A nanobody against a blue copper protein

The starting design is a nanobody whose three CDR loops and part of its framework lie against a mostly loop-covered face of a blue (type 1) copper domain-containing protein from Acetobacteraceae. All structures and changes in binding described here come from computation on predicted interfaces, and none is measured.

The target: MSLPPMRRRELFAGAALTLAVIPAARAATARIVIDDYAFQPMELRIAAGTAVTWENRDSSPHNVVSSATPRVFRSRTMGTGEGFSFTFAEPGTYRYFCSLHPHMQAVVMVT

The starting nanobody, numbered sequentially along its chain: QVQLQESGGGLVQAGGSLRLSCAASGNIDDIWEMGWYRQAPGKEREFVAAITTDGSTFYADSVKGRFTISRDNAKNTVYLQMNSLKPEDTAVYYCASGGGDYWGQGTQVTVSS

Target arginines R71, R74 and R76 meet binder W32, D54, G99 and D101. Binder E33 hydrogen bonds to target T77. Binder Y37, F47 and F58 cover a less polar area around target P61 and L100, while binder E44 rests against target H103 and hydrogen bonds to it. Every substitution below is in the binder, and each variant is made from the running best and compared with it.

The first variant changes Y to Q at position 59 and D to Y at position 101. Y59, in CDR2, grazes target P61, while D101, in CDR3, forms salt bridges with target R71 and R74. Predicted affinity falls sharply, and no reliable binding arrangement emerges. Tyrosine cannot replace the negative charge, a likely cause, although the two substitutions cannot be separated.

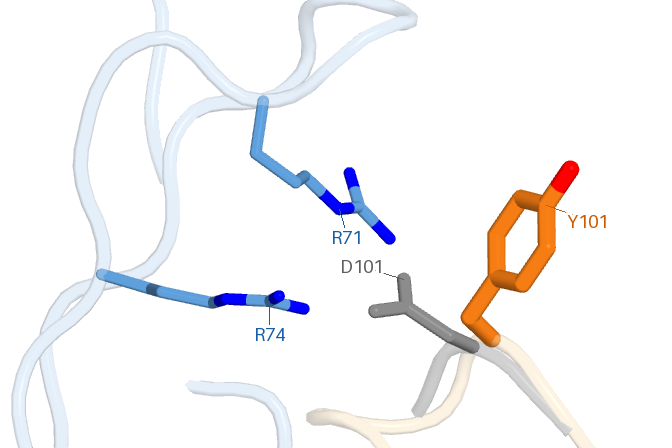
D to Y at position 101 near target R71 and R74, overlaid on the earlier pose, with the old side chain gray, the new one orange and target residues blue. Each close-up shows one of several predicted models, with close polar atoms joined by dashes; the discussion ignores those that don't recur across predictions.

Next come E to L at position 33 and G to L at position 99. E33, in CDR1, hydrogen bonds to the side chain and backbone of target T77, and the backbone of G99, in CDR3, bonds to target R71. Computed binding goes down steeply, with the nanobody's placement uncertain. Leucine's side chain cannot hydrogen bond, and it may also crowd the space at 99.

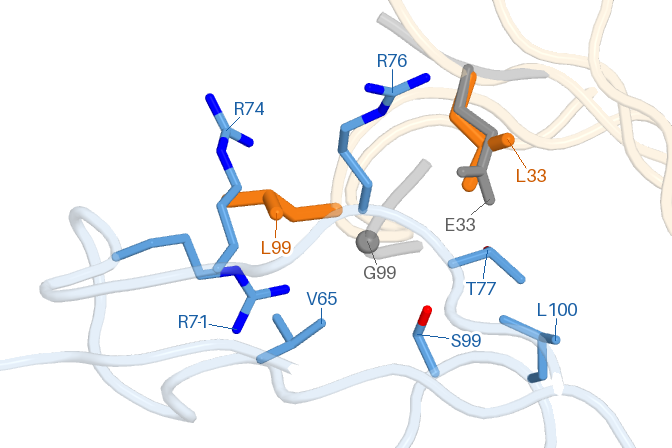
E to L at position 33 and G to L at position 99, overlaid on the earlier pose near target R71, R74, T77 and L100.

E to L at position 33, the partner of target T77, is then combined with G to N at position 100, where CDR3 brushes target R71 and S99. The variant ranks much lower and has no dependable pose. The shared substitution casts suspicion on losing E33.

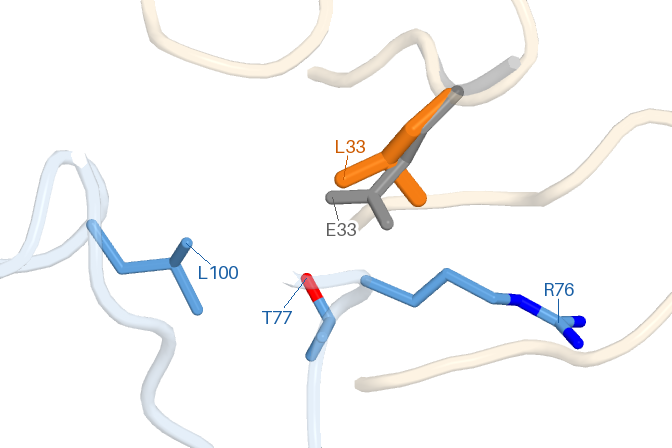
E to L at position 33, overlaid on the earlier pose beside target R76, T77 and L100.

Another variant changes W to K at position 32 and D to Y at position 54. W32, in CDR1, lies against target R74 and R76, and D54, in CDR2, pairs with R76. Predicted affinity decreases greatly. Neither new residue keeps a lasting contact, and binder E44 loses target H103. Adding a positive charge and removing a negative one probably suits these arginines poorly.

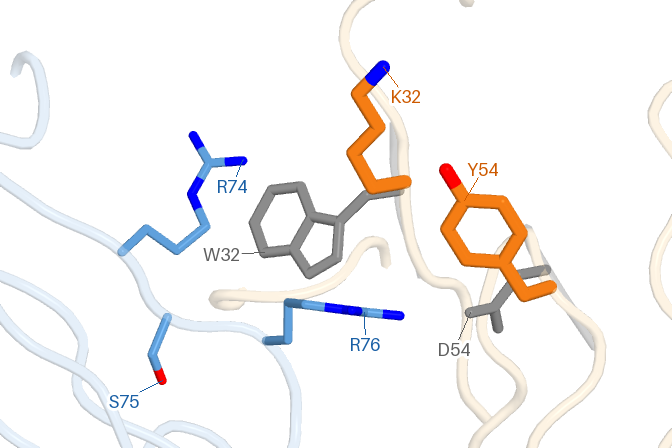
W to K at position 32 and D to Y at position 54, with target R74, S75 and R76.

E to D at position 33 shortens the side chain that reaches target T77, and G to E at position 100 adds an acid near target R71 and S99. Computed binding goes far down, and the model cannot place the binder with confidence. Shorter reach or crowding in CDR3 could be responsible.

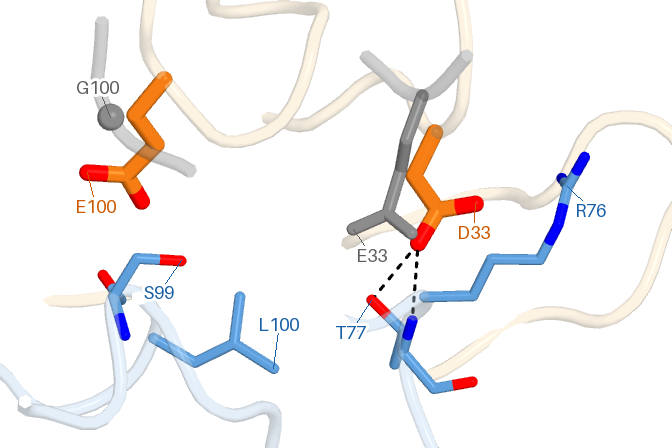
E to D at position 33 and G to E at position 100, with target R76, T77, S99 and L100.

The next pair is E to L at position 33, opposite target T77, and S to D at position 56, a CDR2 site that skims target R76. Predicted affinity falls a long way, leaving no trustworthy pose. Leucine at 33 has now fared alike with three different partners, suggesting that T77 needs a polar neighbor.

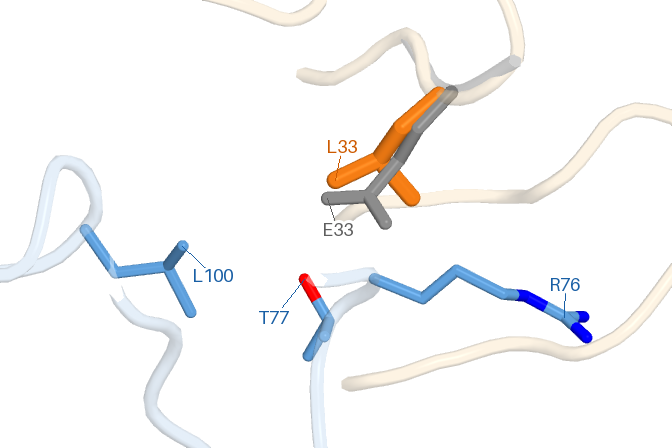
E to L at position 33, superimposed on the earlier pose with target R76, T77 and L100.

Y to S at position 59, at the edge of target P61, accompanies D to N at position 101, the partner of target R71 and R74. This variant ranks far lower, with its pose unresolved. Asparagine has nearly the shape of aspartate but is neutral, so charge may matter here, though losing Y59 could also contribute.

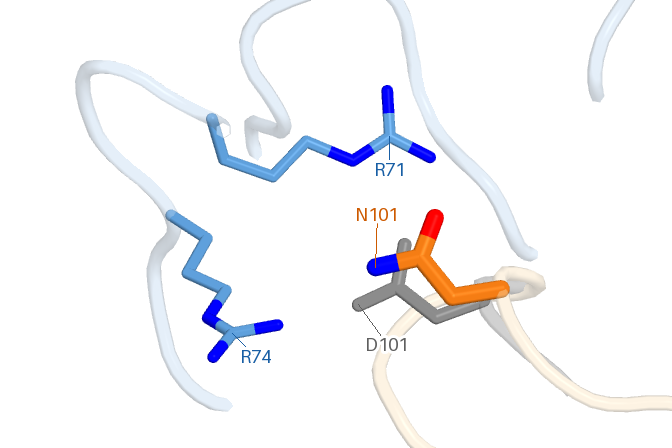
D to N at position 101, overlaid on the earlier pose near target R71 and R74.

E to D at position 33 and D to E at position 101 exchange the acids facing target T77 and the R71 and R74 pair. Predicted affinity decreases sharply, and no convincing complex forms in the model. Both charges survive, so side chain length probably matters at one or both sites.

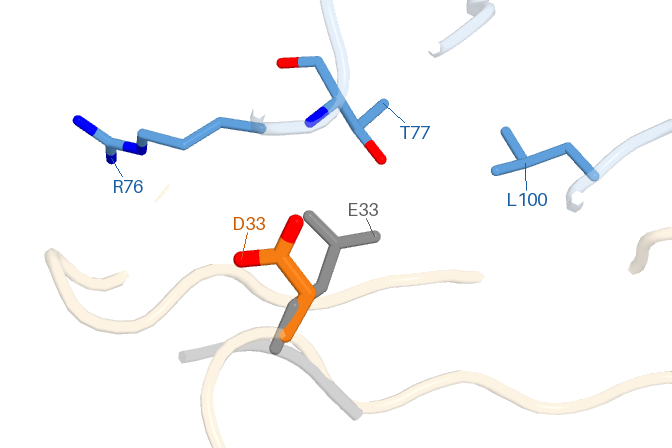
E to D at position 33, overlaid on the earlier pose by target R76, T77 and L100.

G to K at position 99 and D to Q at position 101 alter the CDR3 residues that bond to target R71 and, for D101, R74. Computed binding goes down heavily. The nanobody adopts a different pose, in which neither new residue holds a consistent contact. The more positive loop is plausibly repelled by the arginines.

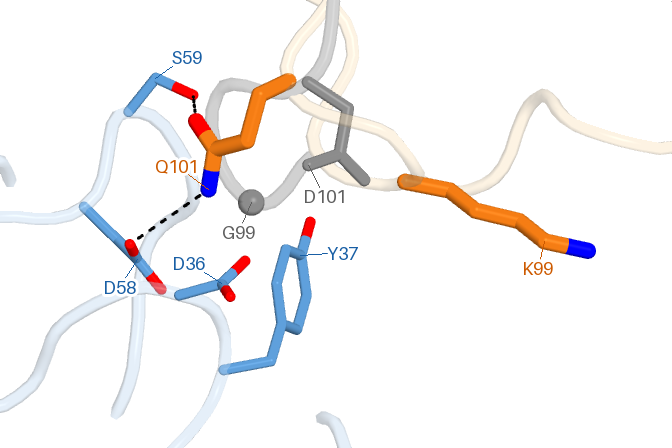
G to K at position 99 and D to Q at position 101, with the old binder overlaid on the new pose near target D36, Y37, D58 and S59.

D to Y at position 54 and D to R at position 101 replace the partners of target R76 and of R71 and R74. The variant ranks far lower, and its placement is unreliable. It gives up the original salt bridges and sets arginine against arginine, which probably explains the result.

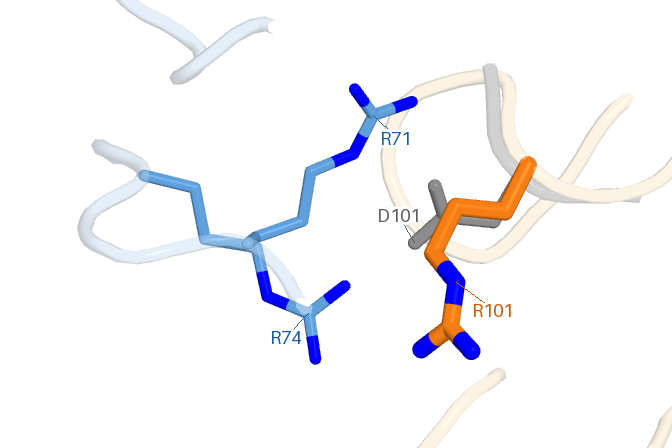
D to R at position 101, overlaid on the earlier pose next to target R71 and R74.

E to D at position 33, facing target T77, now comes with S to I at position 56, which lightly touches target R76. Predicted affinity falls markedly. D33 keeps the hydrogen bonds to T77, and I56 finds no stable partner. These contacts do not explain so large a loss.

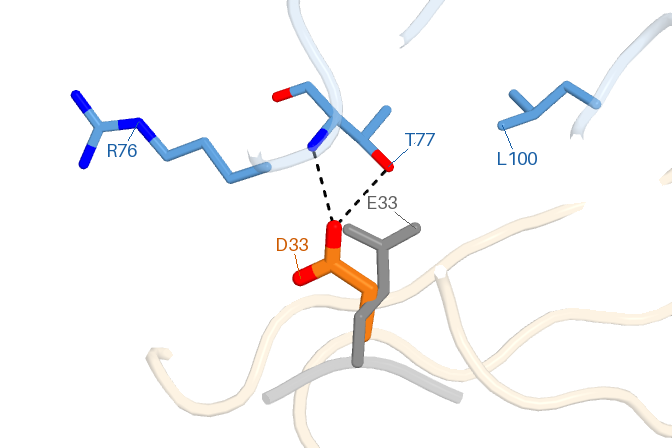
E to D at position 33, with target R76, T77 and L100.

In CDR2, F to P at position 58 replaces a ring lying on target P61, T77 and G79, and Y to I at position 59 changes its neighbor beside P61. Computed binding goes down substantially. P58 touches target P61, T77 and L100, and I59 still grazes P61, but binder W32 loses target R76 and binder D101 loses target R74. Proline restricts the backbone and may shift how the whole nanobody sits.

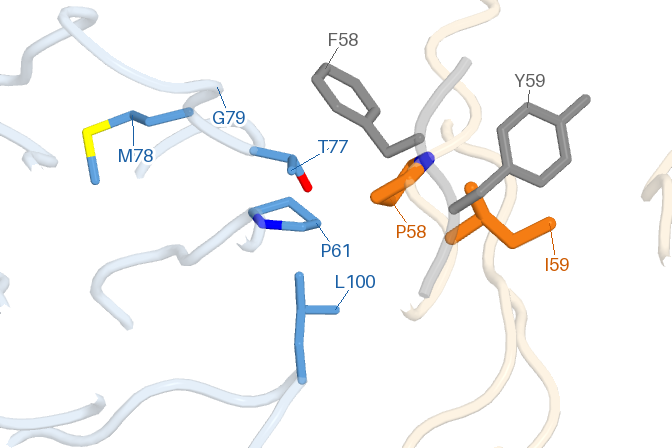
F to P at position 58 and Y to I at position 59, with target P61, T77, G79 and L100.

F to Y at position 58 adds a hydroxyl to that same ring, and G to A at position 99 adds a methyl where the backbone bonds to target R71. Predicted affinity is about unchanged. Y58 keeps the ring's contacts and hydrogen bonds to target E82, while A99 trades the R71 bond for contact with target V65 and R74. Gains and losses may cancel, and neither substitution is carried forward.

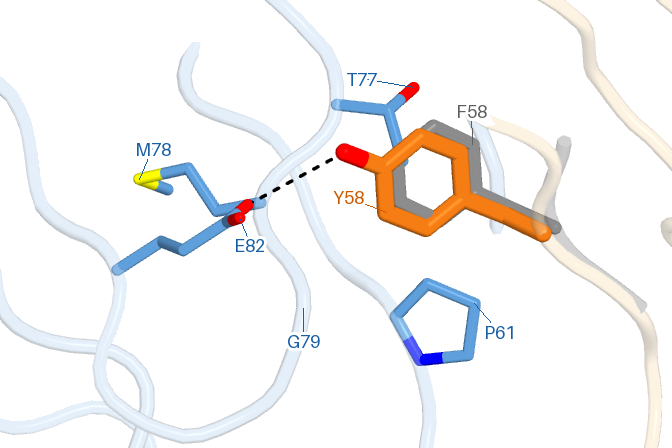
F to Y at position 58, with target P61, T77, G79 and E82.

Y to L at position 59, by target P61, is paired with D to N at position 101, opposite target R71 and R74. Predicted affinity decreases steeply, and no pose is credible. The missing charge is again a likely reason, though position 59 has again changed with it.

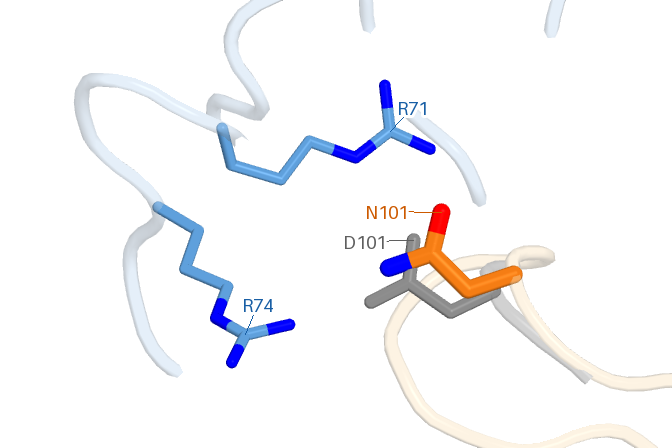
D to N at position 101, superimposed on the earlier pose with target R71 and R74.

W to Q at position 32 removes the ring on target R74 and R76, and F to W at position 58 enlarges the one on target P61, T77 and G79. The variant ranks lower. Q32 makes no persistent contact, and W58 keeps P61 and T77 but loses G79. Lost packing at either site could account for this.

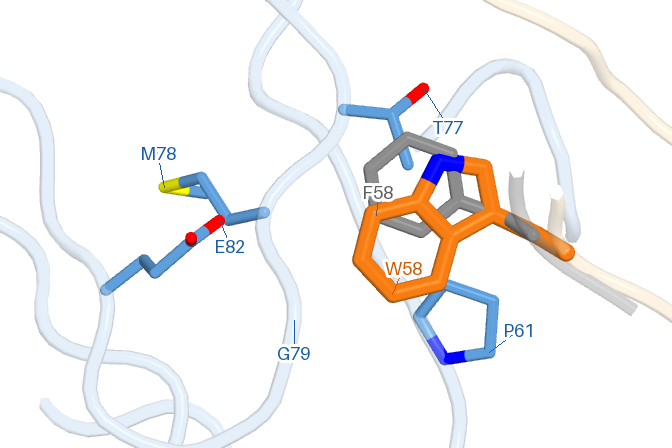
F to W at position 58, with target P61, T77, G79 and E82.

Y to A at position 59 and G to E at position 100 change residues with only faint contacts, to target P61 and to target R71 and S99 respectively. Computed binding goes down a great deal. A59 loses touch with the target, E100 rests on target S99, and binder Y37 loses target L100. Glutamate may disturb the nearby packing, or Y59 may support the nanobody's own structure.

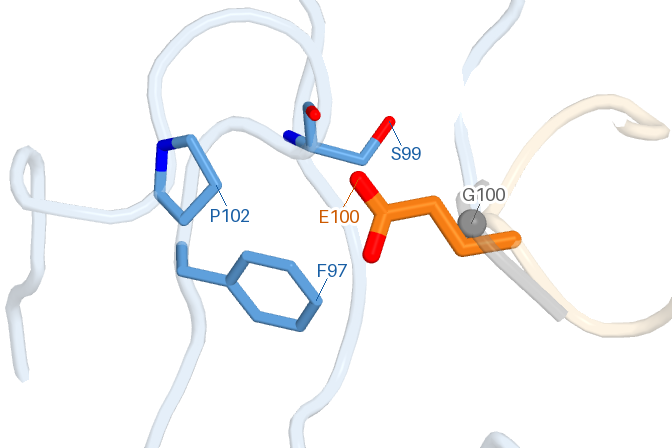
G to E at position 100, with target F97, S99 and P102.

T to D at position 53 changes a CDR2 residue with no regular target contact, and S to K at position 56 changes one that skims target R76. Predicted affinity rises. D53 forms a salt bridge with target R76, and K56 forms one with target E82. Each charge meets its opposite, which probably helps, though their shares are unknown. This variant becomes the running best.

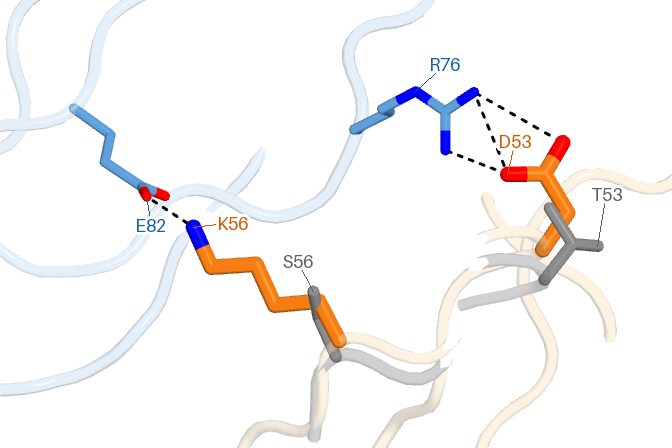
T to D at position 53 and S to K at position 56, with target R76 and E82.

On this background come W to E at position 32, which now lies on target R74, and G to T at position 100, which brushes target S99. Predicted affinity increases. E32 only grazes target R76, while T100 settles against S99. Binder E33 and T52 gain packing with target T77 and R76 respectively, although D53 loses its salt bridge. A closer fit and extra negative charge near the arginines may both contribute. Both substitutions join the running best.

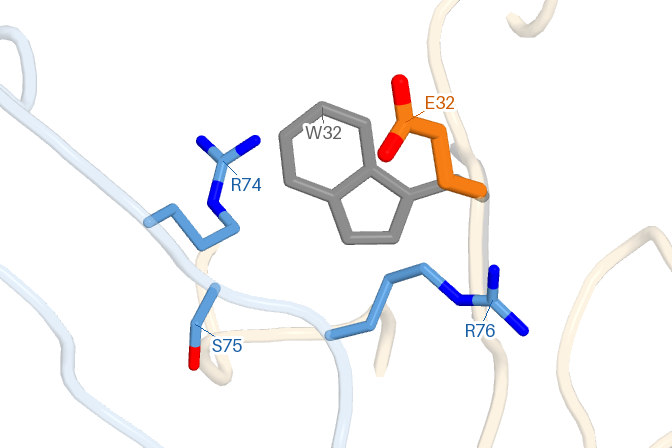
W to E at position 32, with target R74, S75 and R76.

K to Y at position 56 replaces the partner of target E82, and Y to V at position 59 alters the residue bordering target P61. The variant ranks much lower. Y56 merely skims target R76, and V59 has no lasting contact. Binder Y37 gains packing and a hydrogen bond to the backbone of target S99, but E33 loses its packing on target T77. The lost salt bridge is a plausible cause, as is the removal of Y59.

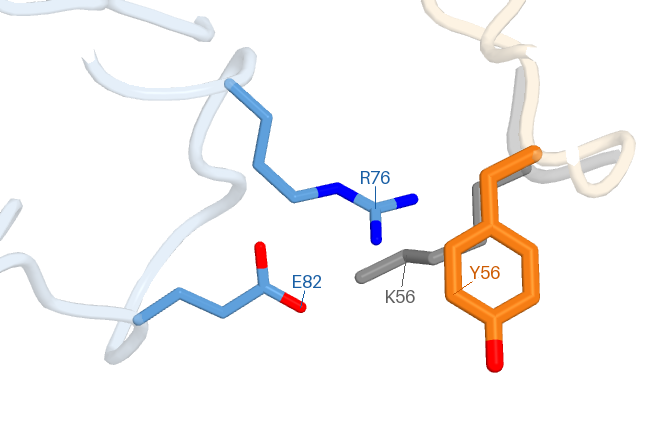
K to Y at position 56, with target R76 and E82.

The best design overall therefore carries E32, D53, K56 and T100. It ranks higher than the start, and its interface is predicted with confidence.

Its sequence: QVQLQESGGGLVQAGGSLRLSCAASGNIDDIEEMGWYRQAPGKEREFVAAITDDGKTFYADSVKGRFTISRDNAKNTVYLQMNSLKPEDTAVYYCASGGTDYWGQGTQVTVSS

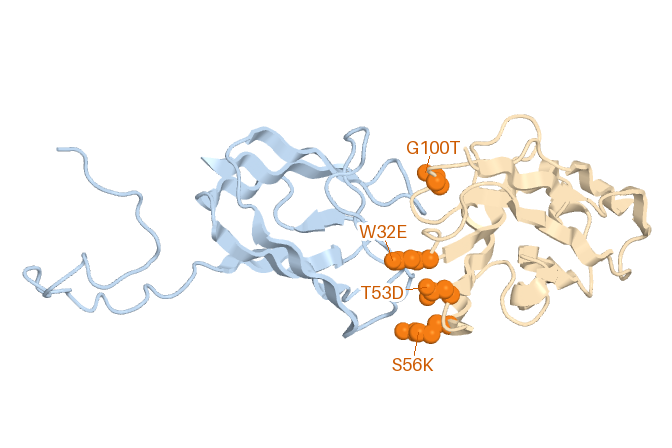
The final complex, with the target pale blue, the binder pale orange and side chains that differ from the start as orange spheres.

For this target, the predictions favor acids facing the arginines: binder D101 for R71 and R74, and binder D54 for R76. They favor glutamate at 33 for target T77 and lysine at 56 for target E82. Position 58 suits phenylalanine, or apparently tyrosine, over target P61 and T77. Position 99 seems to need a small residue, while 100 accommodates threonine and 32 can give up tryptophan for glutamate. Framework Y37 and F47 cover target L100, and E44 meets target H103, although these three were never varied.

The predictions argue against positive charge near the arginines, proline at 58, glutamate at 100, and even conservative replacements of E33 or D101. Y59 also seems worth keeping, since every variant without it ranks far lower despite its slight contact with the target. Because all substitutions came in pairs, each of these preferences remains an inference.